The target is the transcription regulator TrmB N-terminal domain-containing protein from Candidatus Lokiarchaeota archaeon.

Target sequence: MQQDLRSFSYKGRGSFEPNVDIKEFLFQIIEKSGPITRGEIKELTNIPRTTIYDTIVKLILMKKIKKFTVSNKKRGRPKVYYKIIK

Starting nanobody (VHH), numbered sequentially along the chain: QVQLQESGGGLVQAGGSLRLSCAASEHLDSFNILGWFRQAPGKEREFVAAINKINGRTYYADSVKGRFTISRDNAKRTQYLQMSSLKPEDTAVYYCAARIGLRFSKDPEDYDYWGQGTQVTVSS

Computed backbone of the complex, before any changes:
């Protein structure tokens, strides 16, 4: 299926247009695969980590997604998950 | 404040069967991946089996595929690991684990909550 849902990988596919619809693309990833971490988004999409972070901040400000923290780490690096707001 | 509690471990002869249970103190609906890991003395904790609560998909380590079956009872907030055709190399402490995230992982560090472990010993 060749849906233009911006599901293409950022790095390996060349068909992703980075400055167009990236917020919608990451929103759809989080919608489909959430709860999900930034590391997992990087693995799925190969989008640069800084771009992922900046886009997530925008989606949170738009109240489309939220984050929550799970402490399963001993050294203060909490795991952060993202999911859509219903 | 999620607590996982394993039960059902023990001593069994090679070729035998054992069923491990894992009960959660909170709703299983708070987790998307429920799994089992095991750790033999002097070895690192290794993946055994997992189940995705949402779509029911199961995952098994190659070493247990065909012998172990993971399942859930939603009404009892309990997951089970049915172990059959047990071998001495299955001897280990077995741990129940839960992952909030939706994606399957074999990596123990990706699991968010853990039980205390139950010993399984398979004699020759």
């Amino acid at each position: 299926m060749q849906q233009d849902l911006r599901s293409f990988s950022y790095k390996g596919r060349g068909s992703f247009e980075p400055n167009v619809d990236i917020k919608e693309f990451l929103f759809q990833i989080i919608e489909k695969s959430g709860p999900i971490t930034r590391g997992e988004i990087k693995e799925l999409t190969n989008i640069p980590r800084t771009t992922i972070y900046d886009t997530i901040v925008k989606l949170i400000l738009m109240k489309k997604i939220k984050k929550f923290t799970v402490s399963n780490k001993k050294r203060g690096r909490p795991k952060v998950y993202y999911k859509i707001i219903k | 404040q999620v607590q996982l509690q394993e039960s059902g471990g023990g001593l069994v002869q090679a070729g035998g069967s054992l069923r491990l249970s894992c009960a959660a103190s909170e709703h299983l609906d708070s987790f998307n991946i429920l799994g089992w890991f095991r750790q033999a003395p002097g070895k690192e904790r290794e993946f055994v089996a997992a189940i995705n609560k949402i779509n029911g998909r199961t995952y098994y380590a190659d070493s247990v595929k065909g012998r172990f079956t993971i399942s859930r009872d939603n009404a009892k907030r309990t997951q089970y690991l049915q172990m059959s055709s047990l071998k001495p190399e299955d001897t280990a402490v077995y741990y129940c684990a839960a992952r909030i995230g939706l994606r399957f992982s074999k990596d123990p560090e990706d699991y968010d909550y853990w039980g205390q472990g139950t010993q399984v010993t398979v004699s020759s």

All structures and effects on binding described here were computed, and none has been tested experimentally.

## Mutant 1

When L102->I and E109->D were modeled in the nanobody's CDR3, the predicted complex was less stable than with the starting design. Both substitutions were conservative, moving a branch point and shortening an acid. Neither design could be placed reliably on the target, so no contact explained the loss.

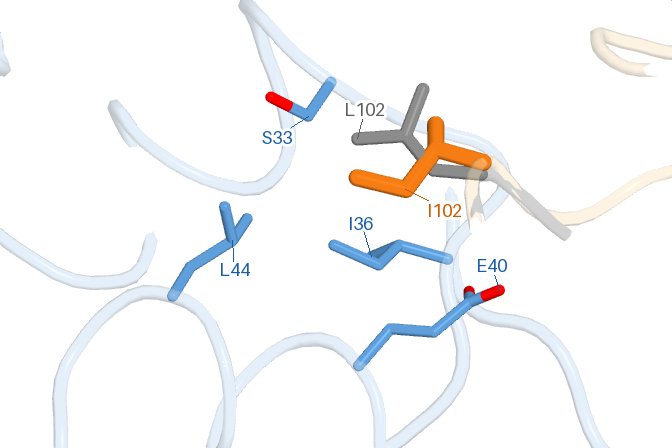
L102->I near target S33, I36, E40 and L44, with the old binder overlaid on the new pose (old side chain gray, new orange, target blue). In every panel, a dashed line is a polar contact in that particular model; the text follows the consensus of the predictions, so the two can differ.

## Mutant 2

I100->K and L102->F, again made on the starting design, were scored as a predicted loss. CDR3 gained a positive charge and an aromatic ring, but its position on the target remained uncertain.

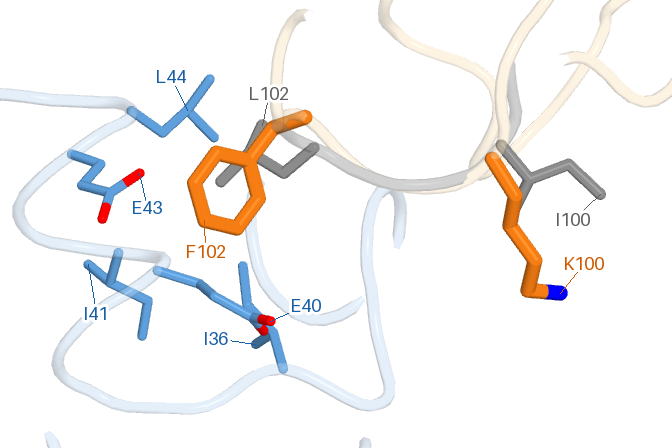
I100->K and L102->F near target I36, E40, E43 and L44, with the old binder overlaid.

## Mutant 3

G101->L with R103->K was evaluated for binding, and the prediction was unfavorable. Replacing glycine restricts a loop's backbone, though without a dependable pose there was no telling whether that mattered.

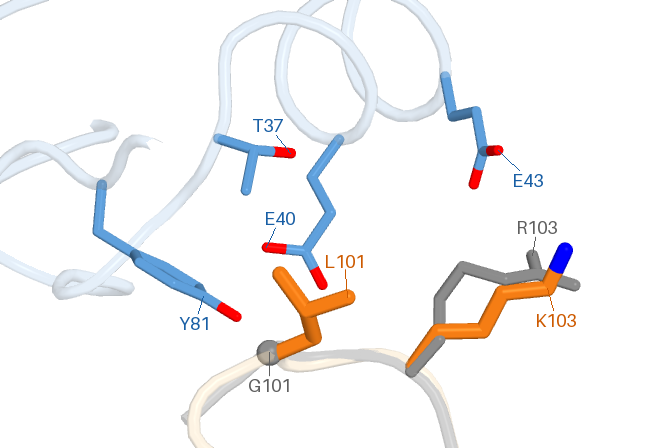
G101->L and R103->K near target T37, E40, E43 and Y81, with the old binder overlaid.

## Mutant 4

Modeling R103->H with Y111->A destabilized the predicted complex. CDR3 gave up a long cation and a large aromatic side chain, and the binding mode was still unresolved.

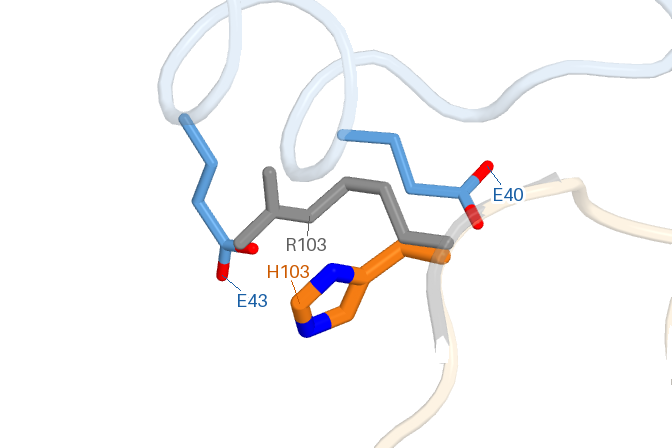
R103->H near target E40 and E43, with the old binder overlaid.

## Mutant 5

For R99->Y and E109->Y, the computed verdict was a loss. Tyrosines are common in antibody interfaces, but putting them in place of these CDR3 charges produced no credible pose.

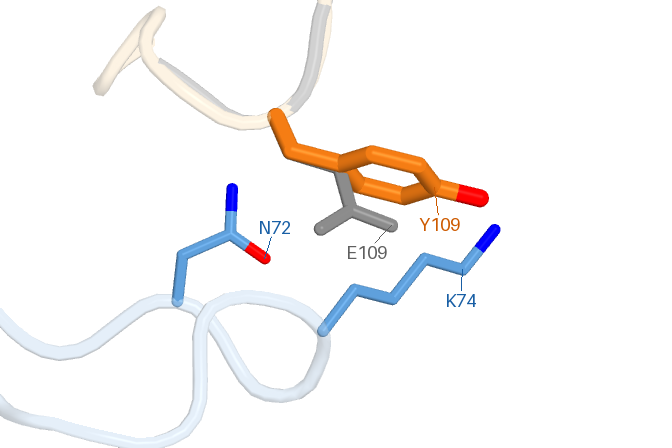
E109->Y near target N72 and K74, with the old binder overlaid.

## Mutant 6

I33->T in CDR1 and R103->S in CDR3 were evaluated together, and the predicted effect was unfavorable. Both positions became small and polar, with no trustworthy contacts to interpret.

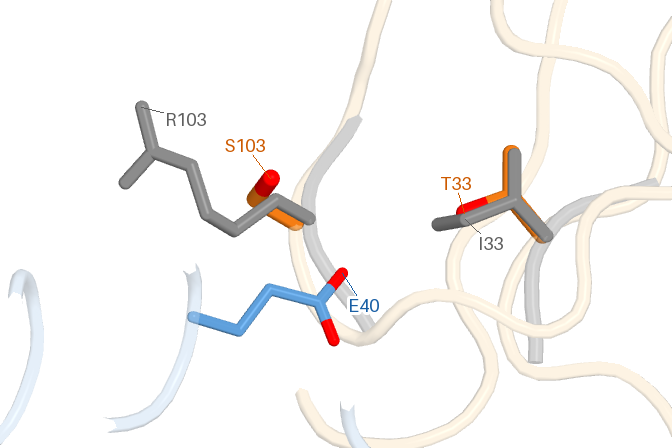
I33->T and R103->S with target E40, and the old binder overlaid.

## Mutant 7

When G101->N and D110->L were introduced into CDR3, the modeled complex was destabilized. Trading a flexible glycine for an amide and an acid for a hydrophobe left the placement ambiguous. The starting sequence remained the best design so far.

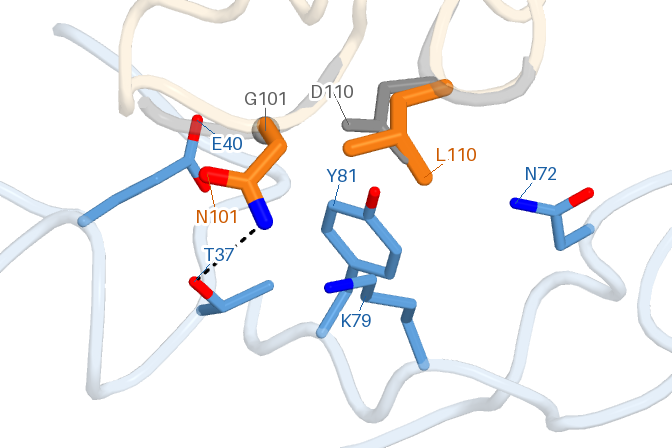
G101->N and D110->L near target T37, E40, N72, K79 and Y81, with the old binder overlaid.

## Mutant 8

Scoring R103->L with S105->H in CDR3 gave a predicted gain, and this became the best design so far. The nanobody now had a defined pose. Its L103 lay against target L5, I36 and E40, while its H105 packed against and hydrogen-bonded to E40, on a target helix.

Leucine plausibly suited the nonpolar surface around target I36, with histidine supplying a partner for the neighboring carboxylate. Lysine, histidine and serine at binder position 103 had all appeared in losing mutants, which fit a preference for a hydrophobe, although no substitution there was tested alone.

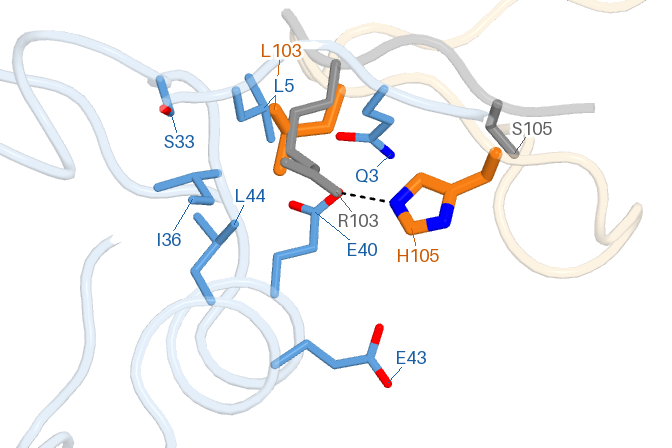
R103->L and S105->H with target L5, I36, E40 and their neighbors.

## Mutant 9

I100->V and L102->R were evaluated on top of mutant 8, and the predicted effect on binding was favorable. Both were carried forward.

Binder L102 had touched target S33 and made a backbone-to-backbone hydrogen bond with P35. Arginine kept these contacts, extended the packing to target G34 and hydrogen-bonded to the backbone of K32. A long hydrogen-bond donor may suit this spot, since the end of a helix exposes carbonyls. The smaller binder V100 stayed on target F68 and Y81 but exchanged P35 for V70, and binder R99 lost its packing on Y81. Either substitution could have supplied the gain.

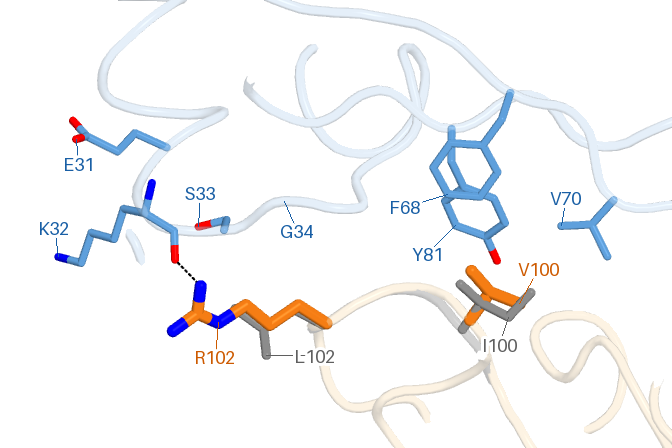
I100->V and L102->R with target K32, S33, G34, F68, V70 and Y81.

## Mutant 10

When N32->Y in CDR1 and N52->R in CDR2 were added, the modeled complex was stabilized, making this the best design so far. Binder N32 had only grazed target P35, whereas tyrosine packed against it, as aromatic rings often do with proline. Binder position 52 went from no persistent contact to a glancing one with target M1. The contacts made tyrosine the likelier contributor, but the pair was not separated.

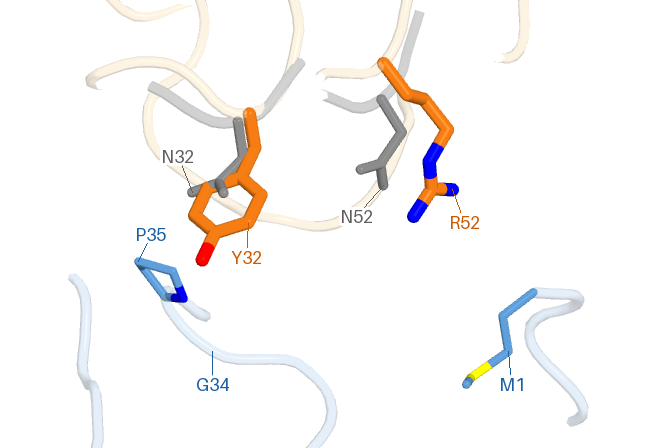
N32->Y and N52->R with target M1, G34 and P35.

## Mutant 11

R102->K and D112->Y in CDR3 were scored against mutant 10, and the verdict was a large predicted loss. Lysine preserved most of the arginine's contacts, losing only the packing on target K32.

Binder D112 had formed a salt bridge with target K79, hydrogen-bonded to Y81 and rested on V70 and Y81. Tyrosine kept all but the salt bridge, and added packing on target N72 and K79 and a backbone hydrogen bond to N72. However, the backbone hydrogen bonds from binder E109 and D110 to target K79 disappeared. Losing that polar network may have outweighed the extra packing, even though binder R99 no longer sat near the like charge of K79.

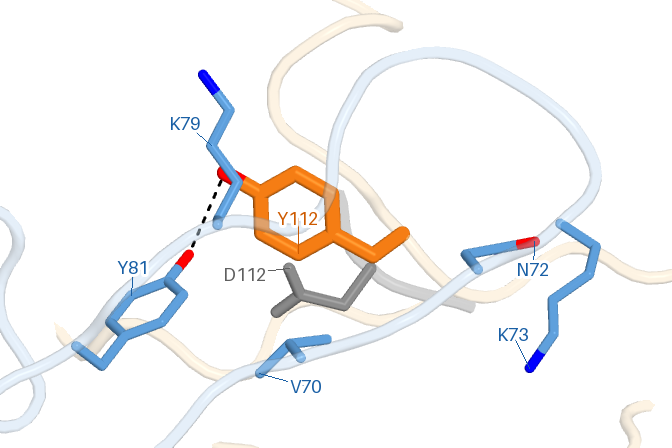
D112->Y with target V70, N72, K73, K79 and Y81.

## Mutant 12

Y32->R with E109->L was evaluated, and the prediction was strongly unfavorable. Binder Y32 had covered target P35, and binder E109 had made a backbone hydrogen bond to target K79. The mutant had no reliable pose, so the damage could not be traced to either site.

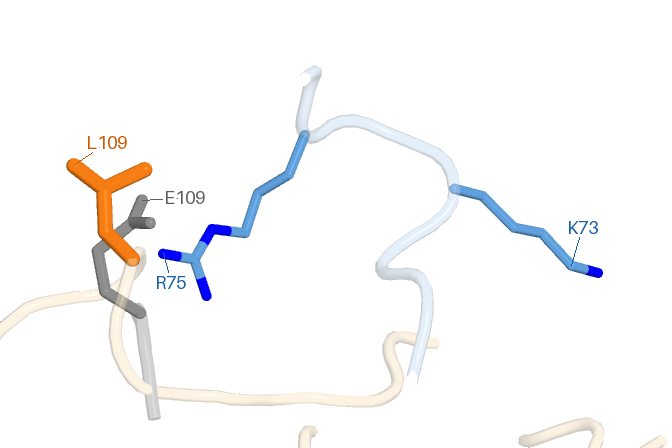
E109->L with target K73 and R75.

## Mutant 13

When D112->L and Y113->T were modeled in CDR3, the predicted complex was greatly destabilized. Both original residues had rested on target V70, and the mutant no longer settled into a clear pose. Leucine could not reproduce the aspartate's polar bonds to target K79 and Y81, and threonine offered less surface than tyrosine. Either deficit might have been responsible.

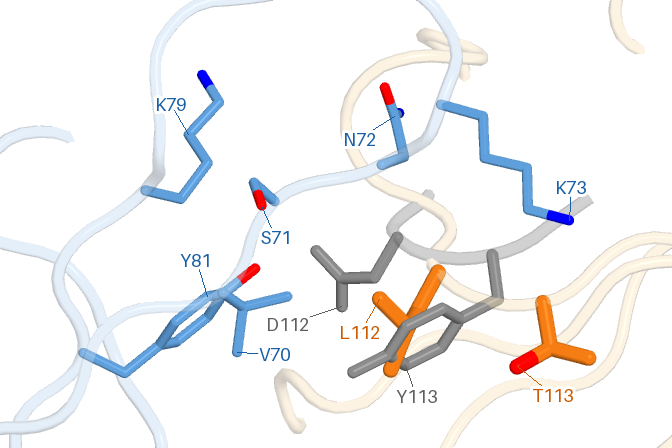
D112->L and Y113->T with target V70, N72, K79 and Y81.

## Mutant 14

For R102->F and H105->S, still made on mutant 10, the computed verdict was a loss. Phenylalanine retained the packing on target S33 and G34 and the main-chain bond to P35, but lost the contacts with K32, its ring having no donor for that backbone. Serine, probably too short to reach target E40, made no lasting contact. Side-chain hydrogen bonds were thus removed at both positions, a plausible cause of the decline.

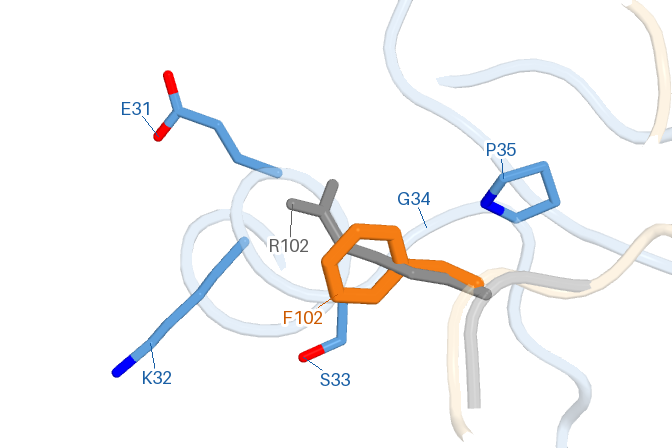
R102->F with target E31 through P35.

## Mutant 15

R102->W with Y113->V was evaluated, and the predicted effect was strongly unfavorable. Despite its bulk, tryptophan kept only the contact with target S33 and the main-chain bond to P35, giving up K32 and G34. Valine did not maintain the tyrosine's contact with target V70. The main-chain bond had survived every residue at binder position 102 in a defined pose, suggesting that arginine's value lay in its additional side-chain contacts.

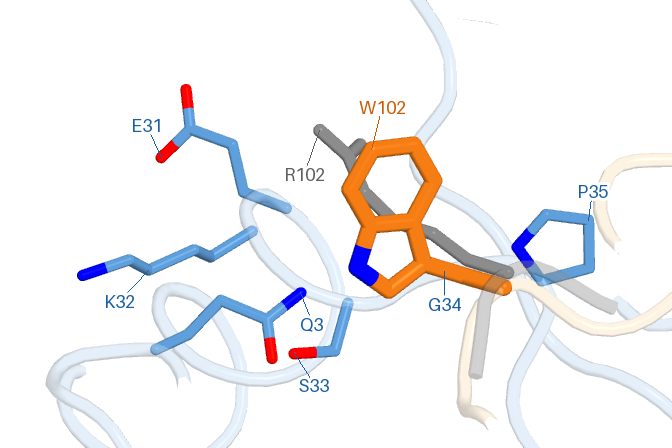
R102->W with target Q3 and E31 through P35.

## Mutant 16

Modeling L103->R with D112->T severely destabilized the predicted complex, and no dependable pose remained. Arginine put a charge where leucine had lain against target I36 and E40, while threonine removed the charge that had paired with target K79. Both sides of the interface were probably compromised, though their shares were unknown.

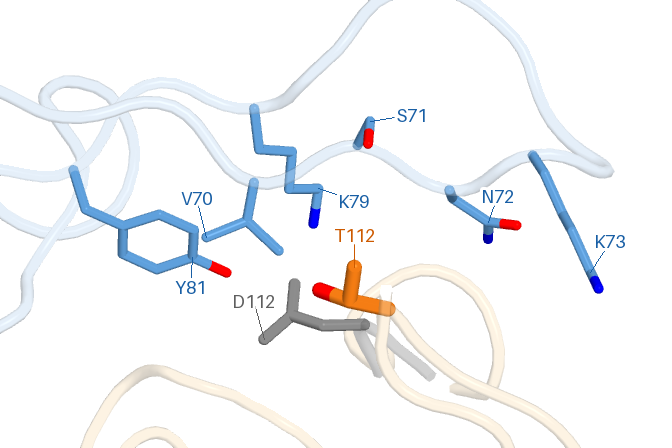
D112->T with target V70, N72, K79 and Y81.

## Mutant 17

Y32->N and L103->R, both reversions to the starting sequence, were scored as a large predicted loss. The nanobody adopted a different pose, in which its N32 hydrogen-bonded to the backbone of target P35 in place of the tyrosine's packing. Binder R103 found no stable partner, even though leucine had sat beside the acidic target E40. Nonpolar packing appeared to serve these sites better, although the reversions were tested together.

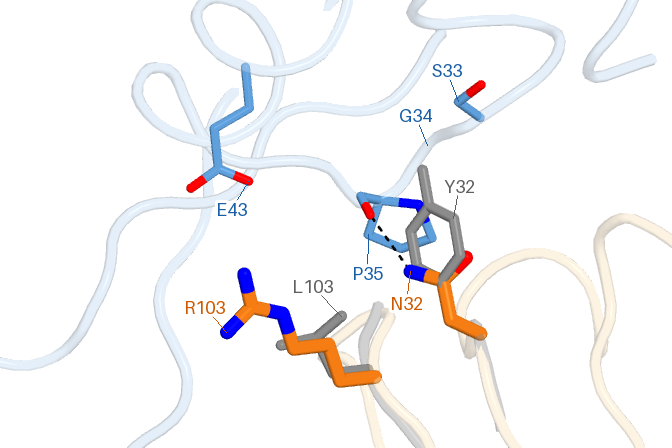
Y32->N and L103->R near target S33, G34, P35 and E43, with the old binder overlaid.

## The final design

Mutant 10 was the best overall, carrying N32->Y, N52->R, I100->V, L102->R, R103->L and S105->H. It was predicted to bind far better than the start, with moderate confidence in the modeled interface.

Final sequence: QVQLQESGGGLVQAGGSLRLSCAASEHLDSFYILGWFRQAPGKEREFVAAIRKINGRTYYADSVKGRFTISRDNAKRTQYLQMSSLKPEDTAVYYCAARVGRLFHKDPEDYDYWGQGTQVTVSS

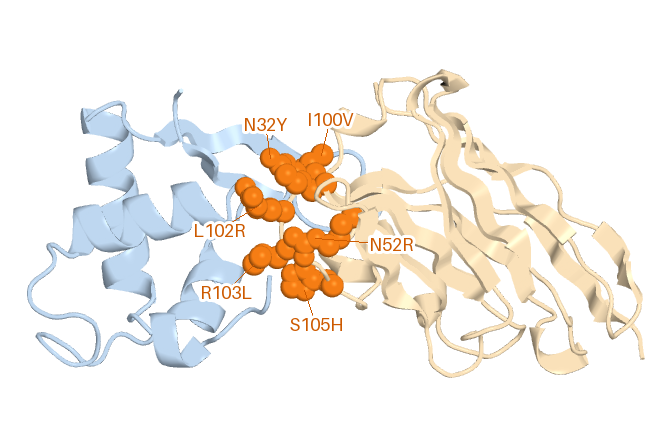
The final complex, with the target pale blue, the binder pale orange and side chains that differ from the start as orange spheres.

The predictions favor a binder whose CDR3 spans two patches of this target. On the first, running from target K32 to E40, they favor a long donor such as arginine at binder position 102 for the K32 backbone, an aliphatic residue at 103 against I36, and a hydrogen-bonding residue at 105 long enough to reach E40. An aromatic ring at CDR1 position 32 complements these by covering target P35.

On the second patch, formed by the target's strands, they favor a compact hydrophobe at binder position 100 against F68, an aspartate at 112 for K79 and Y81, and a tyrosine at 113 over V70, with binder E109 and D110 keeping their backbone hydrogen bonds to K79. In the final model, binder R99 links the patches through a salt bridge to target E40 and contacts with Y81, despite lying near K79.

The changes to avoid, all inferred from paired substitutions, are removing the acid at binder position 112, putting arginine at 103, placing an aromatic ring at 102, and replacing the rings at 32, 105 or 113. Added bulk is not expected to make up for a lost polar network around target K79.